# Interface replacements in a nanobody designed against an archaeal methyltransferase

The target was ribosomal RNA small subunit methyltransferase A from a Nitrososphaeria archaeon.

Target sequence: MKKLGQHFLVDYPLLDRLVDYGQVSKKDIVLEVGTGTGELTWRLAEKAGKVLAIEIDEKLIEETSRKLNKYNNVELINGDILKIKHKIRGFNKVVSNPPYQISTRLMHWLITNLPERIVLTLQKDFAHKIISPPGSKKYVYTSFLANLFYRCEIVEDVPRNLFKPMPKVDSAVILMERINNDILLKEEELNLVKILFTQKTKKLRNVLKTVSKRLQLSFKDLEKNLSEELLNERIYHLEPFKLYKCAEIVIRLTTRIINTSERYSMEA

Starting nanobody, numbered sequentially along the chain: EVQLVESGGGLVQPGRSLTLSCAASGFIVSDVVMGWYRQAPGKQRELVAAIVLELTFYADSVKGRFTISRDNAKNSIYLQMNSLRPEDTALYYCAALQLLKPKDYWGQGTQVTVSS

Computed backbone of the complex, before any changes:
Amino acid sequence: MKKLGQHFLVDYPLLDRLVDYGQVSKKDIVLEVGTGTGELTWRLAEKAGKVLAIEIDEKLIEETSRKLNKYNNVELINGDILKIKHKIRGFNKVVSNPPYQISTRLMHWLITNLPERIVLTLQKDFAHKIISPPGSKKYVYTSFLANLFYRCEIVEDVPRNLFKPMPKVDSAVILMERINNDILLKEEELNLVKILFTQKTKKLRNVLKTVSKRLQLSFKDLEKNLSEELLNERIYHLEPFKLYKCAEIVIRLTTRIINTSERYSMEA
Amino acid sequence: EVQLVESGGGLVQPGRSLTLSCAASGFIVSDVVMGWYRQAPGKQRELVAAIVLELTFYADSVKGRFTISRDNAKNSIYLQMNSLRPEDTALYYCAALQLLKPKDYWGQGTQVTVSS
């Protein structure tokens, strides 16, 4: 399925290592995006309690189901993951060689499901973007999101000739281990950070002046809730936890003002 | 001239769904804070949902059941109301909110009645 961005990993020792990086055990429900020929799938099935395997190509599903029918712990699902993701639940780990055309939306969804462990074979540049630290030119919203919830590292380079058909660029195996923090994931705060990243090289103070006008917040009131140190930093230099906490404050103040009954009680 | 015109209300049985629409003229909906508010008989008007930038806000009583959305091409906002309950019965208003100023703009409202 070349137009679906599929490149099948044909190096069996690497497939074994992907399972090992996942630390897969019988307690785990593992999501695999892009079942392909089923070679990673059955290796996962031998170790996992359950494997949720997603494949868009109906012809591959037909062939692969015969290979996988001896495993009673594999749920093979035909579909476009981006369209059916709302039905996919309960996995605690992700181990995949996904299509190279994986969208940032799919990556964000994988991360925000908060699995314990994510192992992916990705194009090398995309993998480097994910592990990029604050201050790097490659540091974008995806980098922030990944590093807010996970310790991320490239654990192995993968030469392009280990795939059939051979992709145009080399790959890397990324390992993402969920970190223990006190952050409750909230979509509003994450969406605000995404907005802030549209002006990532500007100082937080300057971006918040603009954002507060659009939210109809008093910038003075917002400024009182934030330190001068934070306000003087550029968005892409801020550590993920600090930037997320700034977003929590903005959302809290906005929510309080929108919910005030004084504005619209009795005068209506 | 600013106008907000709500539609889509009606009588509906508990557990069913309804979609409210609000067409705006005289301003661009993506430039302001837009909201849905409701007022039940004998009660004060309360926030249901709001949208600004790419951010959405919901009252606790409707989280998970209601979804606010915006269509910039039609200069409109919507409220998808699922799993409706009798306590959702109210007159629903579309509003363009001026949170730091004394005056917001309001539509005339559309009635939603949830009853057997």

All structures and outcomes described here were predicted by computation, and none was measured in an experiment.

## CDR2 and CDR3 against the target helices

The first mutant combined L55->I in CDR2 with Q98->D in CDR3. In the starting design, which served as the reference, L55 lay against target N191, L192 and I195, and Q98 formed a backbone hydrogen bond with target R263. Predicted affinity was essentially unchanged, and neither replacement was kept. I55 retained target L192 and I195 but exchanged N191 for E188 and I251, while binder K63 gained a salt bridge to target E188. D98 lost the hydrogen bond and only grazed target Q216, so a gain at one site may have offset a loss at the other.

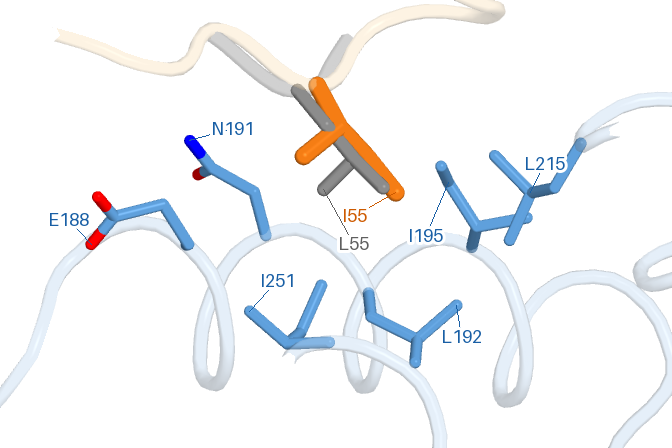
L55->I is shown with the old side chain in gray, the new one in orange, and target residues including E188, L192, I195 and I251 in blue. Only one of the repeated predictions is pictured each time, with dashes for its possible hydrogen bonds; only those that persist from model to model count as bonds in the text.

L55->I was next paired with P102->G, at a CDR3 position with no stable target contact. This mutant ranked better and became the reference. The new contacts of I55 and K63 reappeared, binder F57 reached target E188, and the backbone bond of binder Q98 moved from target R263 to Q216, which binder L99 released. G102 made no stable contact either, but may have allowed CDR3 to settle differently. The two contributions could not be separated.

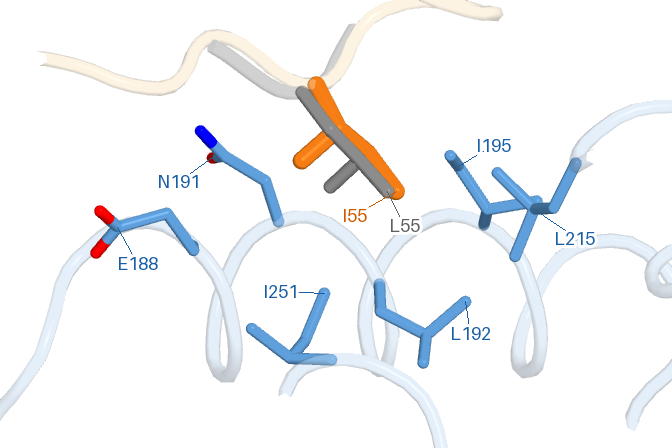
L55->I is shown among target E188, N191, L192, I195, L215 and I251.

Another mutant carried L53->D in CDR2 and L97->Y in CDR3. L53 had rested on target I195, R214 and L215, while L97 touched target I258 and R263 and made a backbone hydrogen bond with Q216. Predicted affinity decreased sharply, and the nanobody could not be placed reliably on the target. A charge in a largely nonpolar site or a crowded tyrosine ring could have been responsible, but no dependable contacts were available to distinguish them.

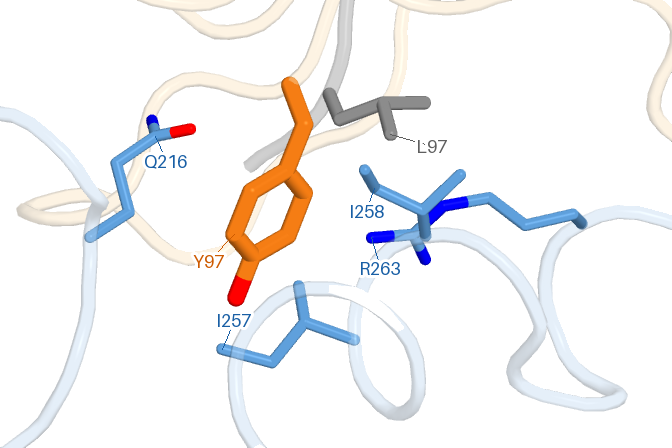
L97->Y is shown near target Q216, I257, I258 and R263, with the mutant superimposed on the reference pose.

## Around target R214, L215 and Q216

The single replacement V52->L lengthened a CDR2 side chain that touched target L215. It was expected to reduce affinity and was not retained. L52 reached target R214 as well as L215, but binder V33 lost contact with target Q216. The site probably suited the compact shape of valine, with extra bulk disturbing its neighbors.

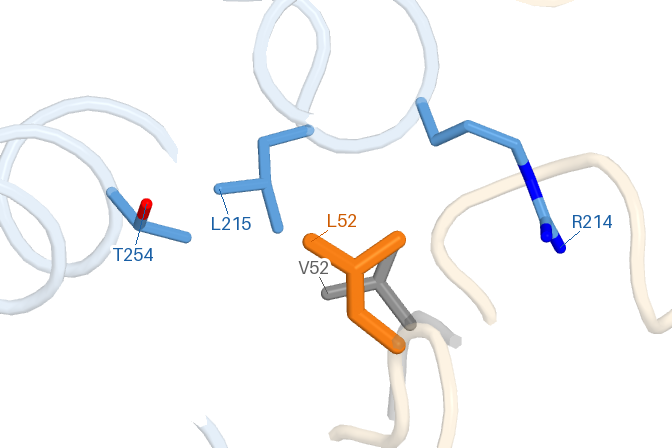
V52->L is shown beside target R214, L215 and T254.

L53->W put a large aromatic group in place of the leucine on target I195, R214 and L215. The mutant ranked about level with the reference, which stayed in place. W53 added target V211, but the backbone bonds from binder S30 to target R214 and from binder L97 to target Q216 disappeared, as did the contact of binder V33 with target I258. The wider coverage apparently came at a comparable cost nearby.

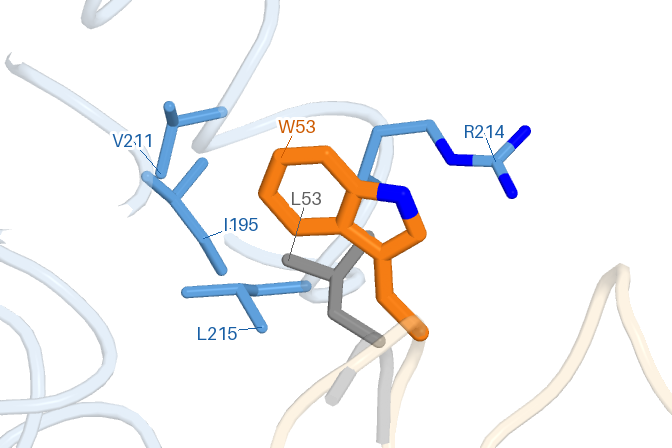
L53->W is shown with target I195, V211, R214 and L215.

The same leucine was then changed by L53->Y, together with L99->R at a CDR3 position that lacked a stable contact in the reference. Predicted affinity increased, and both replacements were carried forward. Like tryptophan, Y53 covered target I195, V211, R214 and L215, but the bond from binder S30 survived. R99 lay along target Q216 and hydrogen-bonded to the backbone of target I257. Target Q216 also gained a backbone bond with binder D31 and a contact with L100, while losing its bonds with binder L97 and Q98. A better-sized ring, the long polar reach of arginine, or both could have accounted for the gain.

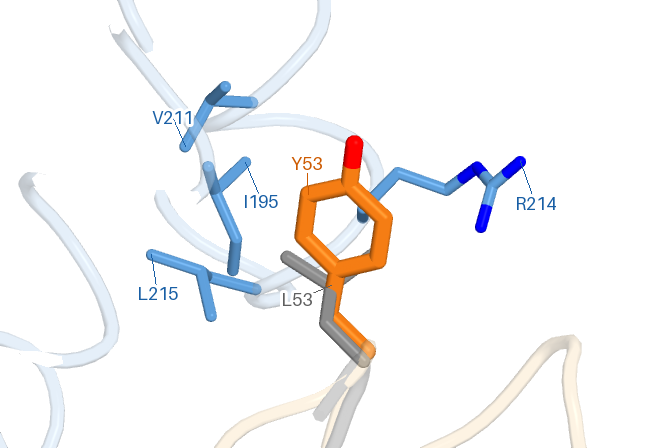
L53->Y is shown with target I195, V211, R214 and L215.

V52->T and L100->W altered residues that sat against target L215 and Q216, respectively. The pair ranked far worse than the new reference. T52 traded the nonpolar contact for a hydrogen bond to the backbone of target R214, and W100 scarcely reached Q216. Binder V33 lost target Q216, and binder R99 lost its bond to target I257. The new hydrogen bond seemed a poor substitute for close packing, although the bulky tryptophan could equally have been at fault.

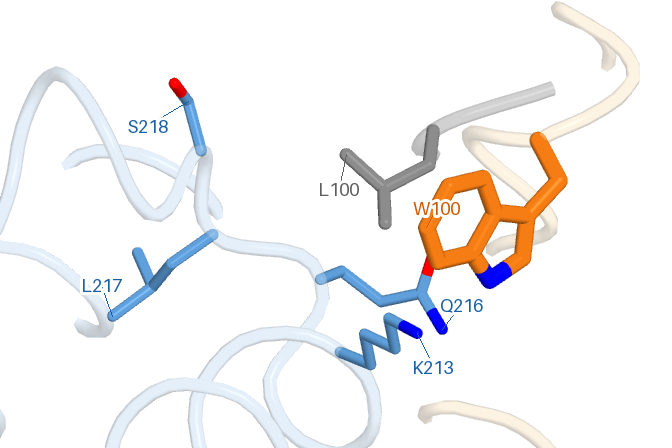
L100->W is shown near target K213, Q216, L217 and S218.

V52->I was combined with the reversion I55->L. In the reference, V52 touched target L215, and I55 touched target E188, L192, I195 and I251. Predicted affinity decreased. I52 still met L215, whereas L55 gave up target E188 and I251 for N191 and L215. The result was consistent with a preference for isoleucine at binder position 55, a size limit at position 52, or both.

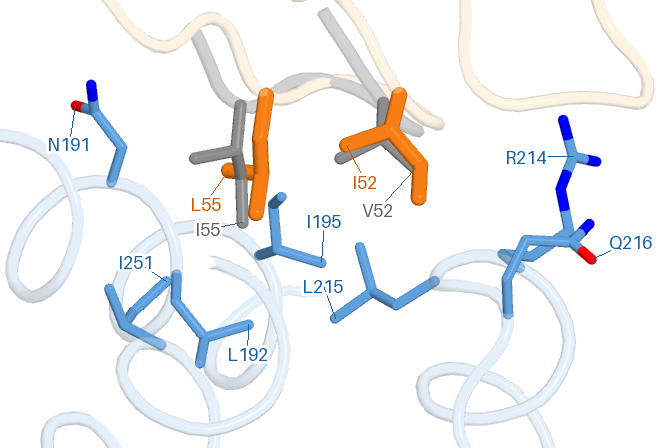
I55->L and V52->I are shown with target residues including N191, L192, I195, L215 and I251.

The next mutant joined D31->L in CDR1 to Q98->T in CDR3. D31 had formed a backbone hydrogen bond with target Q216, which Q98 only brushed. Together the replacements were expected to reduce affinity. L31 preserved the backbone bond, T98 had no persistent contact, and the bond from binder R99 to target I257 was lost. The effect may have been indirect, since contacts at the replaced positions explained little.

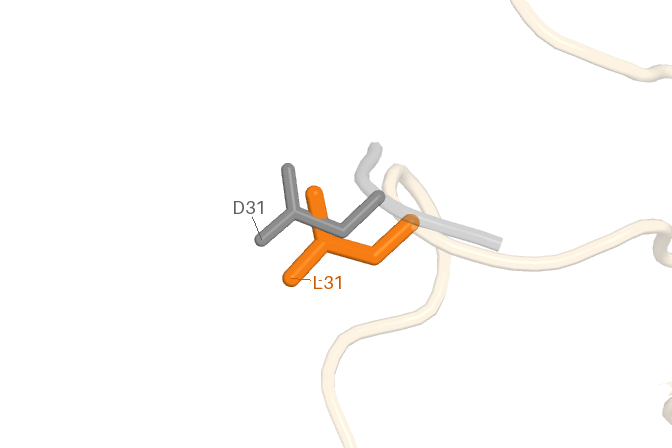
D31->L is shown, with no target residue near enough to be drawn.

L100->I changed only the branching of a side chain that lay against target Q216. This mutant ranked worse. I100 still touched Q216, but binder Y53 lost target V211 and binder R99 again lost its bond to target I257. Branching next to the backbone may have constrained CDR3 and shifted the nanobody's seating.

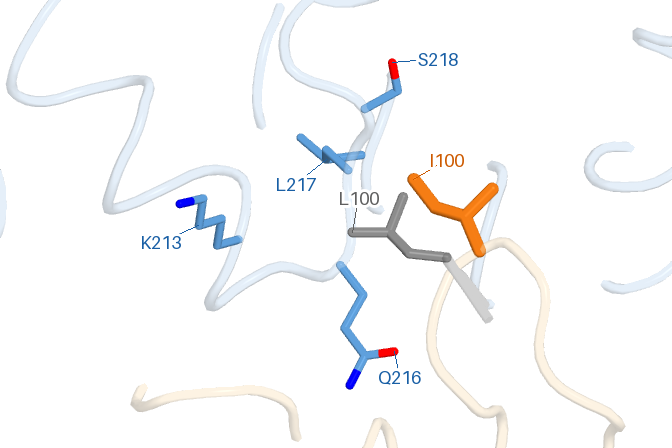
L100->I is shown near target K213, Q216, L217 and S218.

## The surface from target E188 to I258

F57->N in CDR2 was tested with D104->W in CDR3. The ring of F57 had spanned target E188, I251, T254 and I258, whereas D104 had no consistent partner. A large decrease in predicted affinity followed. N57 instead touched target T255 and hydrogen-bonded to N259, and W104 made only glancing contact with target I257. Other CDR2 contacts rearranged, with binder E54 engaging target N191 and I195 and binder I55 leaving target E188. Loss of the aromatic cover was a plausible cause, although it was not separated from the effect of W104.

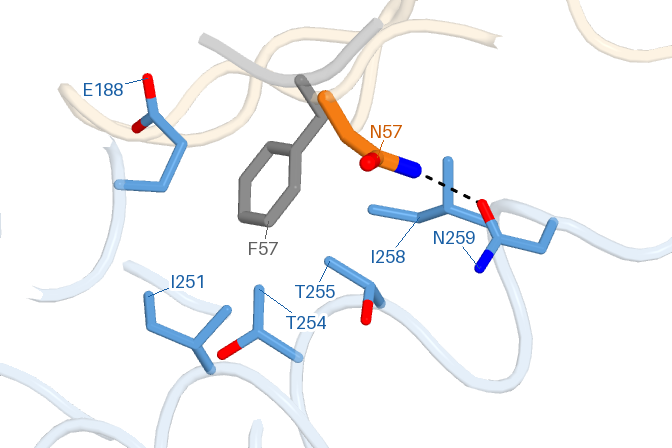
F57->N is shown with target E188, I251, T254, T255, I258 and N259.

D31->Q and V52->N introduced amides where D31 had made its backbone bond to target Q216 and V52 had rested on target L215. The mutant ranked much worse than the reference. Q31 kept the bond, and N52 both touched L215 and hydrogen-bonded to its backbone. Binder V33 and L97 gained contacts with target I257 and I258, respectively, but binder Y53 lost target V211 and binder R99 lost its bond to I257. As with threonine, a hydrogen bond at position 52 may not have repaid the cost of burying a polar group.

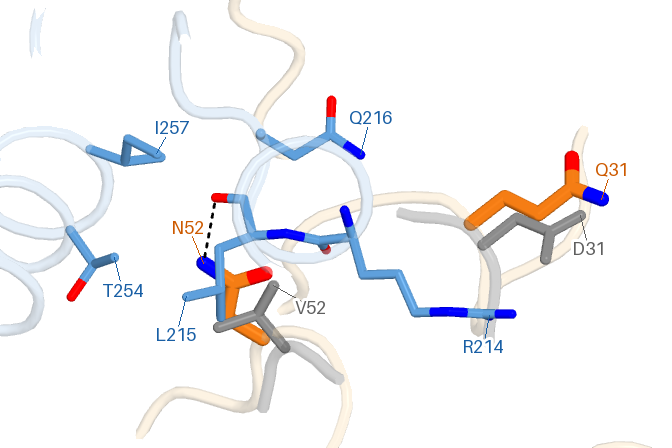
V52->N and D31->Q are shown with target R214, L215, Q216, T254 and I257.

V33->N in CDR1 and I55->T in CDR2 made two side chains polar. V33 had contacted target Q216 and I258, and I55 had contacted target E188, L192, I195 and I251. The combination was expected to reduce affinity greatly. N33 merely skimmed target R214, L215 and Q216, T55 kept only E188, and binder D31 lost its backbone bond to Q216. The polar groups were probably poor partners for the target's leucine and isoleucines.

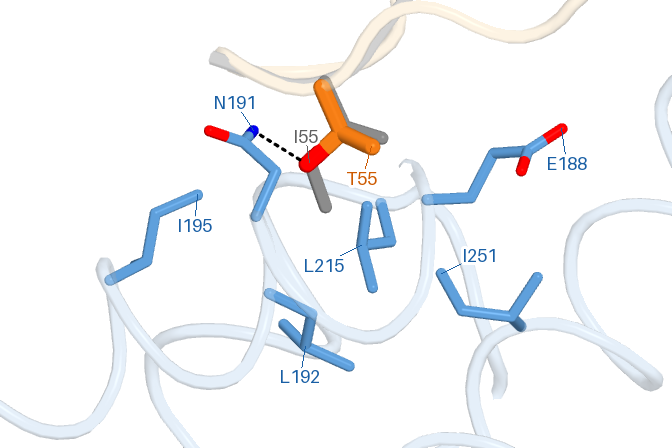
I55->T is shown among target E188, N191, L192, I195, L215 and I251.

V33->I, made alone, added one carbon to the side chain on target Q216 and I258. It was expected to enhance affinity, and this mutant became the reference. I33 held both contacts and also reached target I257. The longer nonpolar group probably filled space that valine had left open.

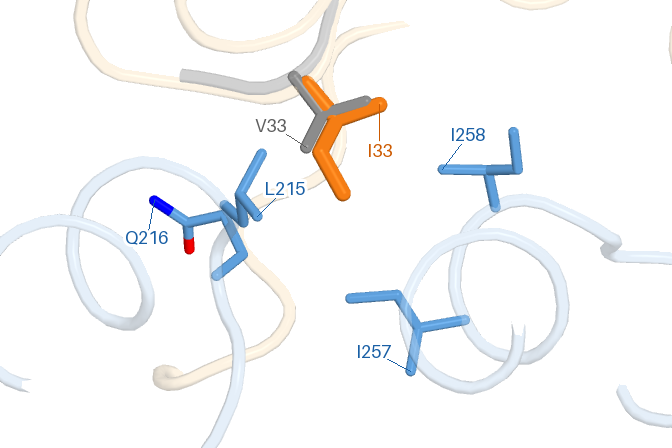
V33->I is shown with target L215, Q216, I257 and I258.

T56->K in CDR2 was paired with K101->R in CDR3. T56 had made only marginal contact with target E188, and K101 had no lasting partner. Predicted affinity decreased, and neither replacement was retained. K56 remained at the fringe of E188 without forming a salt bridge, and R101 found no stable contact. Binder R99 and L100 both lost backbone bonds to target Q216, suggesting a shift in CDR3 that the contacts of the replaced residues did not explain.

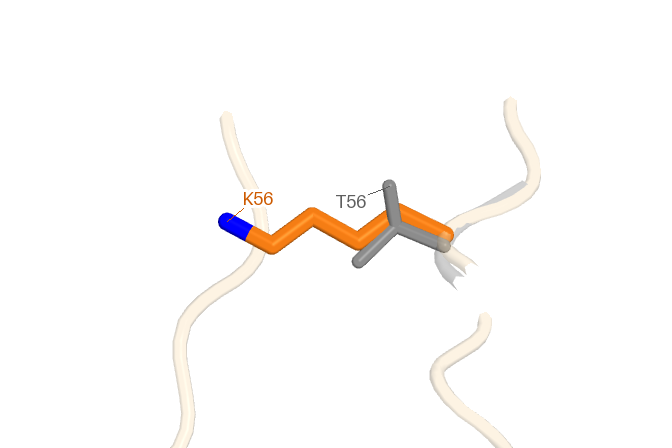
T56->K is shown, with no target residue close enough to appear.

## The complete interface

The best design was the V33->I mutant, which also carried L53->Y, L55->I, L99->R and P102->G. It ranked far better than the starting nanobody, and its interface was predicted with moderate confidence.

Final nanobody: EVQLVESGGGLVQPGRSLTLSCAASGFIVSDVIMGWYRQAPGKQRELVAAIVYEITFYADSVKGRFTISRDNAKNSIYLQMNSLRPEDTALYYCAALQRLKGKDYWGQGTQVTVSS

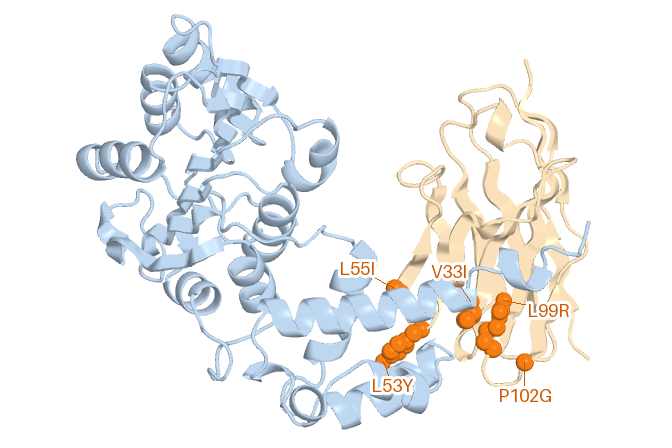
The final complex is shown with the target in pale blue, the binder in pale orange, and side chains that differ from the start as orange spheres.

The predictions favored a largely nonpolar binder surface built from CDR1 and CDR2. It comprised isoleucine at position 33 against target I257 and I258, compact valine at 52 on target L215, and tyrosine at 53 across target I195, V211, R214 and L215. Isoleucine at 55 covered target L192, I195 and I251, and phenylalanine at 57 spanned target I251, T254 and I258. Beside this surface, binder S30 made a backbone bond to target R214, and binder D31, R99 and L100 made such bonds to target Q216. Binder R99 also reached the backbone of target I257, binder D104 formed a salt bridge with target R263, and the framework rested on target I258 and T260.

The predictions disfavored larger side chains at binder position 52 and isoleucine in place of leucine at 100. Every mutant with a small polar or charged residue at 33, 52, 53, 55 or 57 ranked far worse, even where a new hydrogen bond formed, although each of these carried two replacements. Overall, they favored closely fitted aliphatic and aromatic side chains on the target helices, with backbone bonds maintained around target Q216.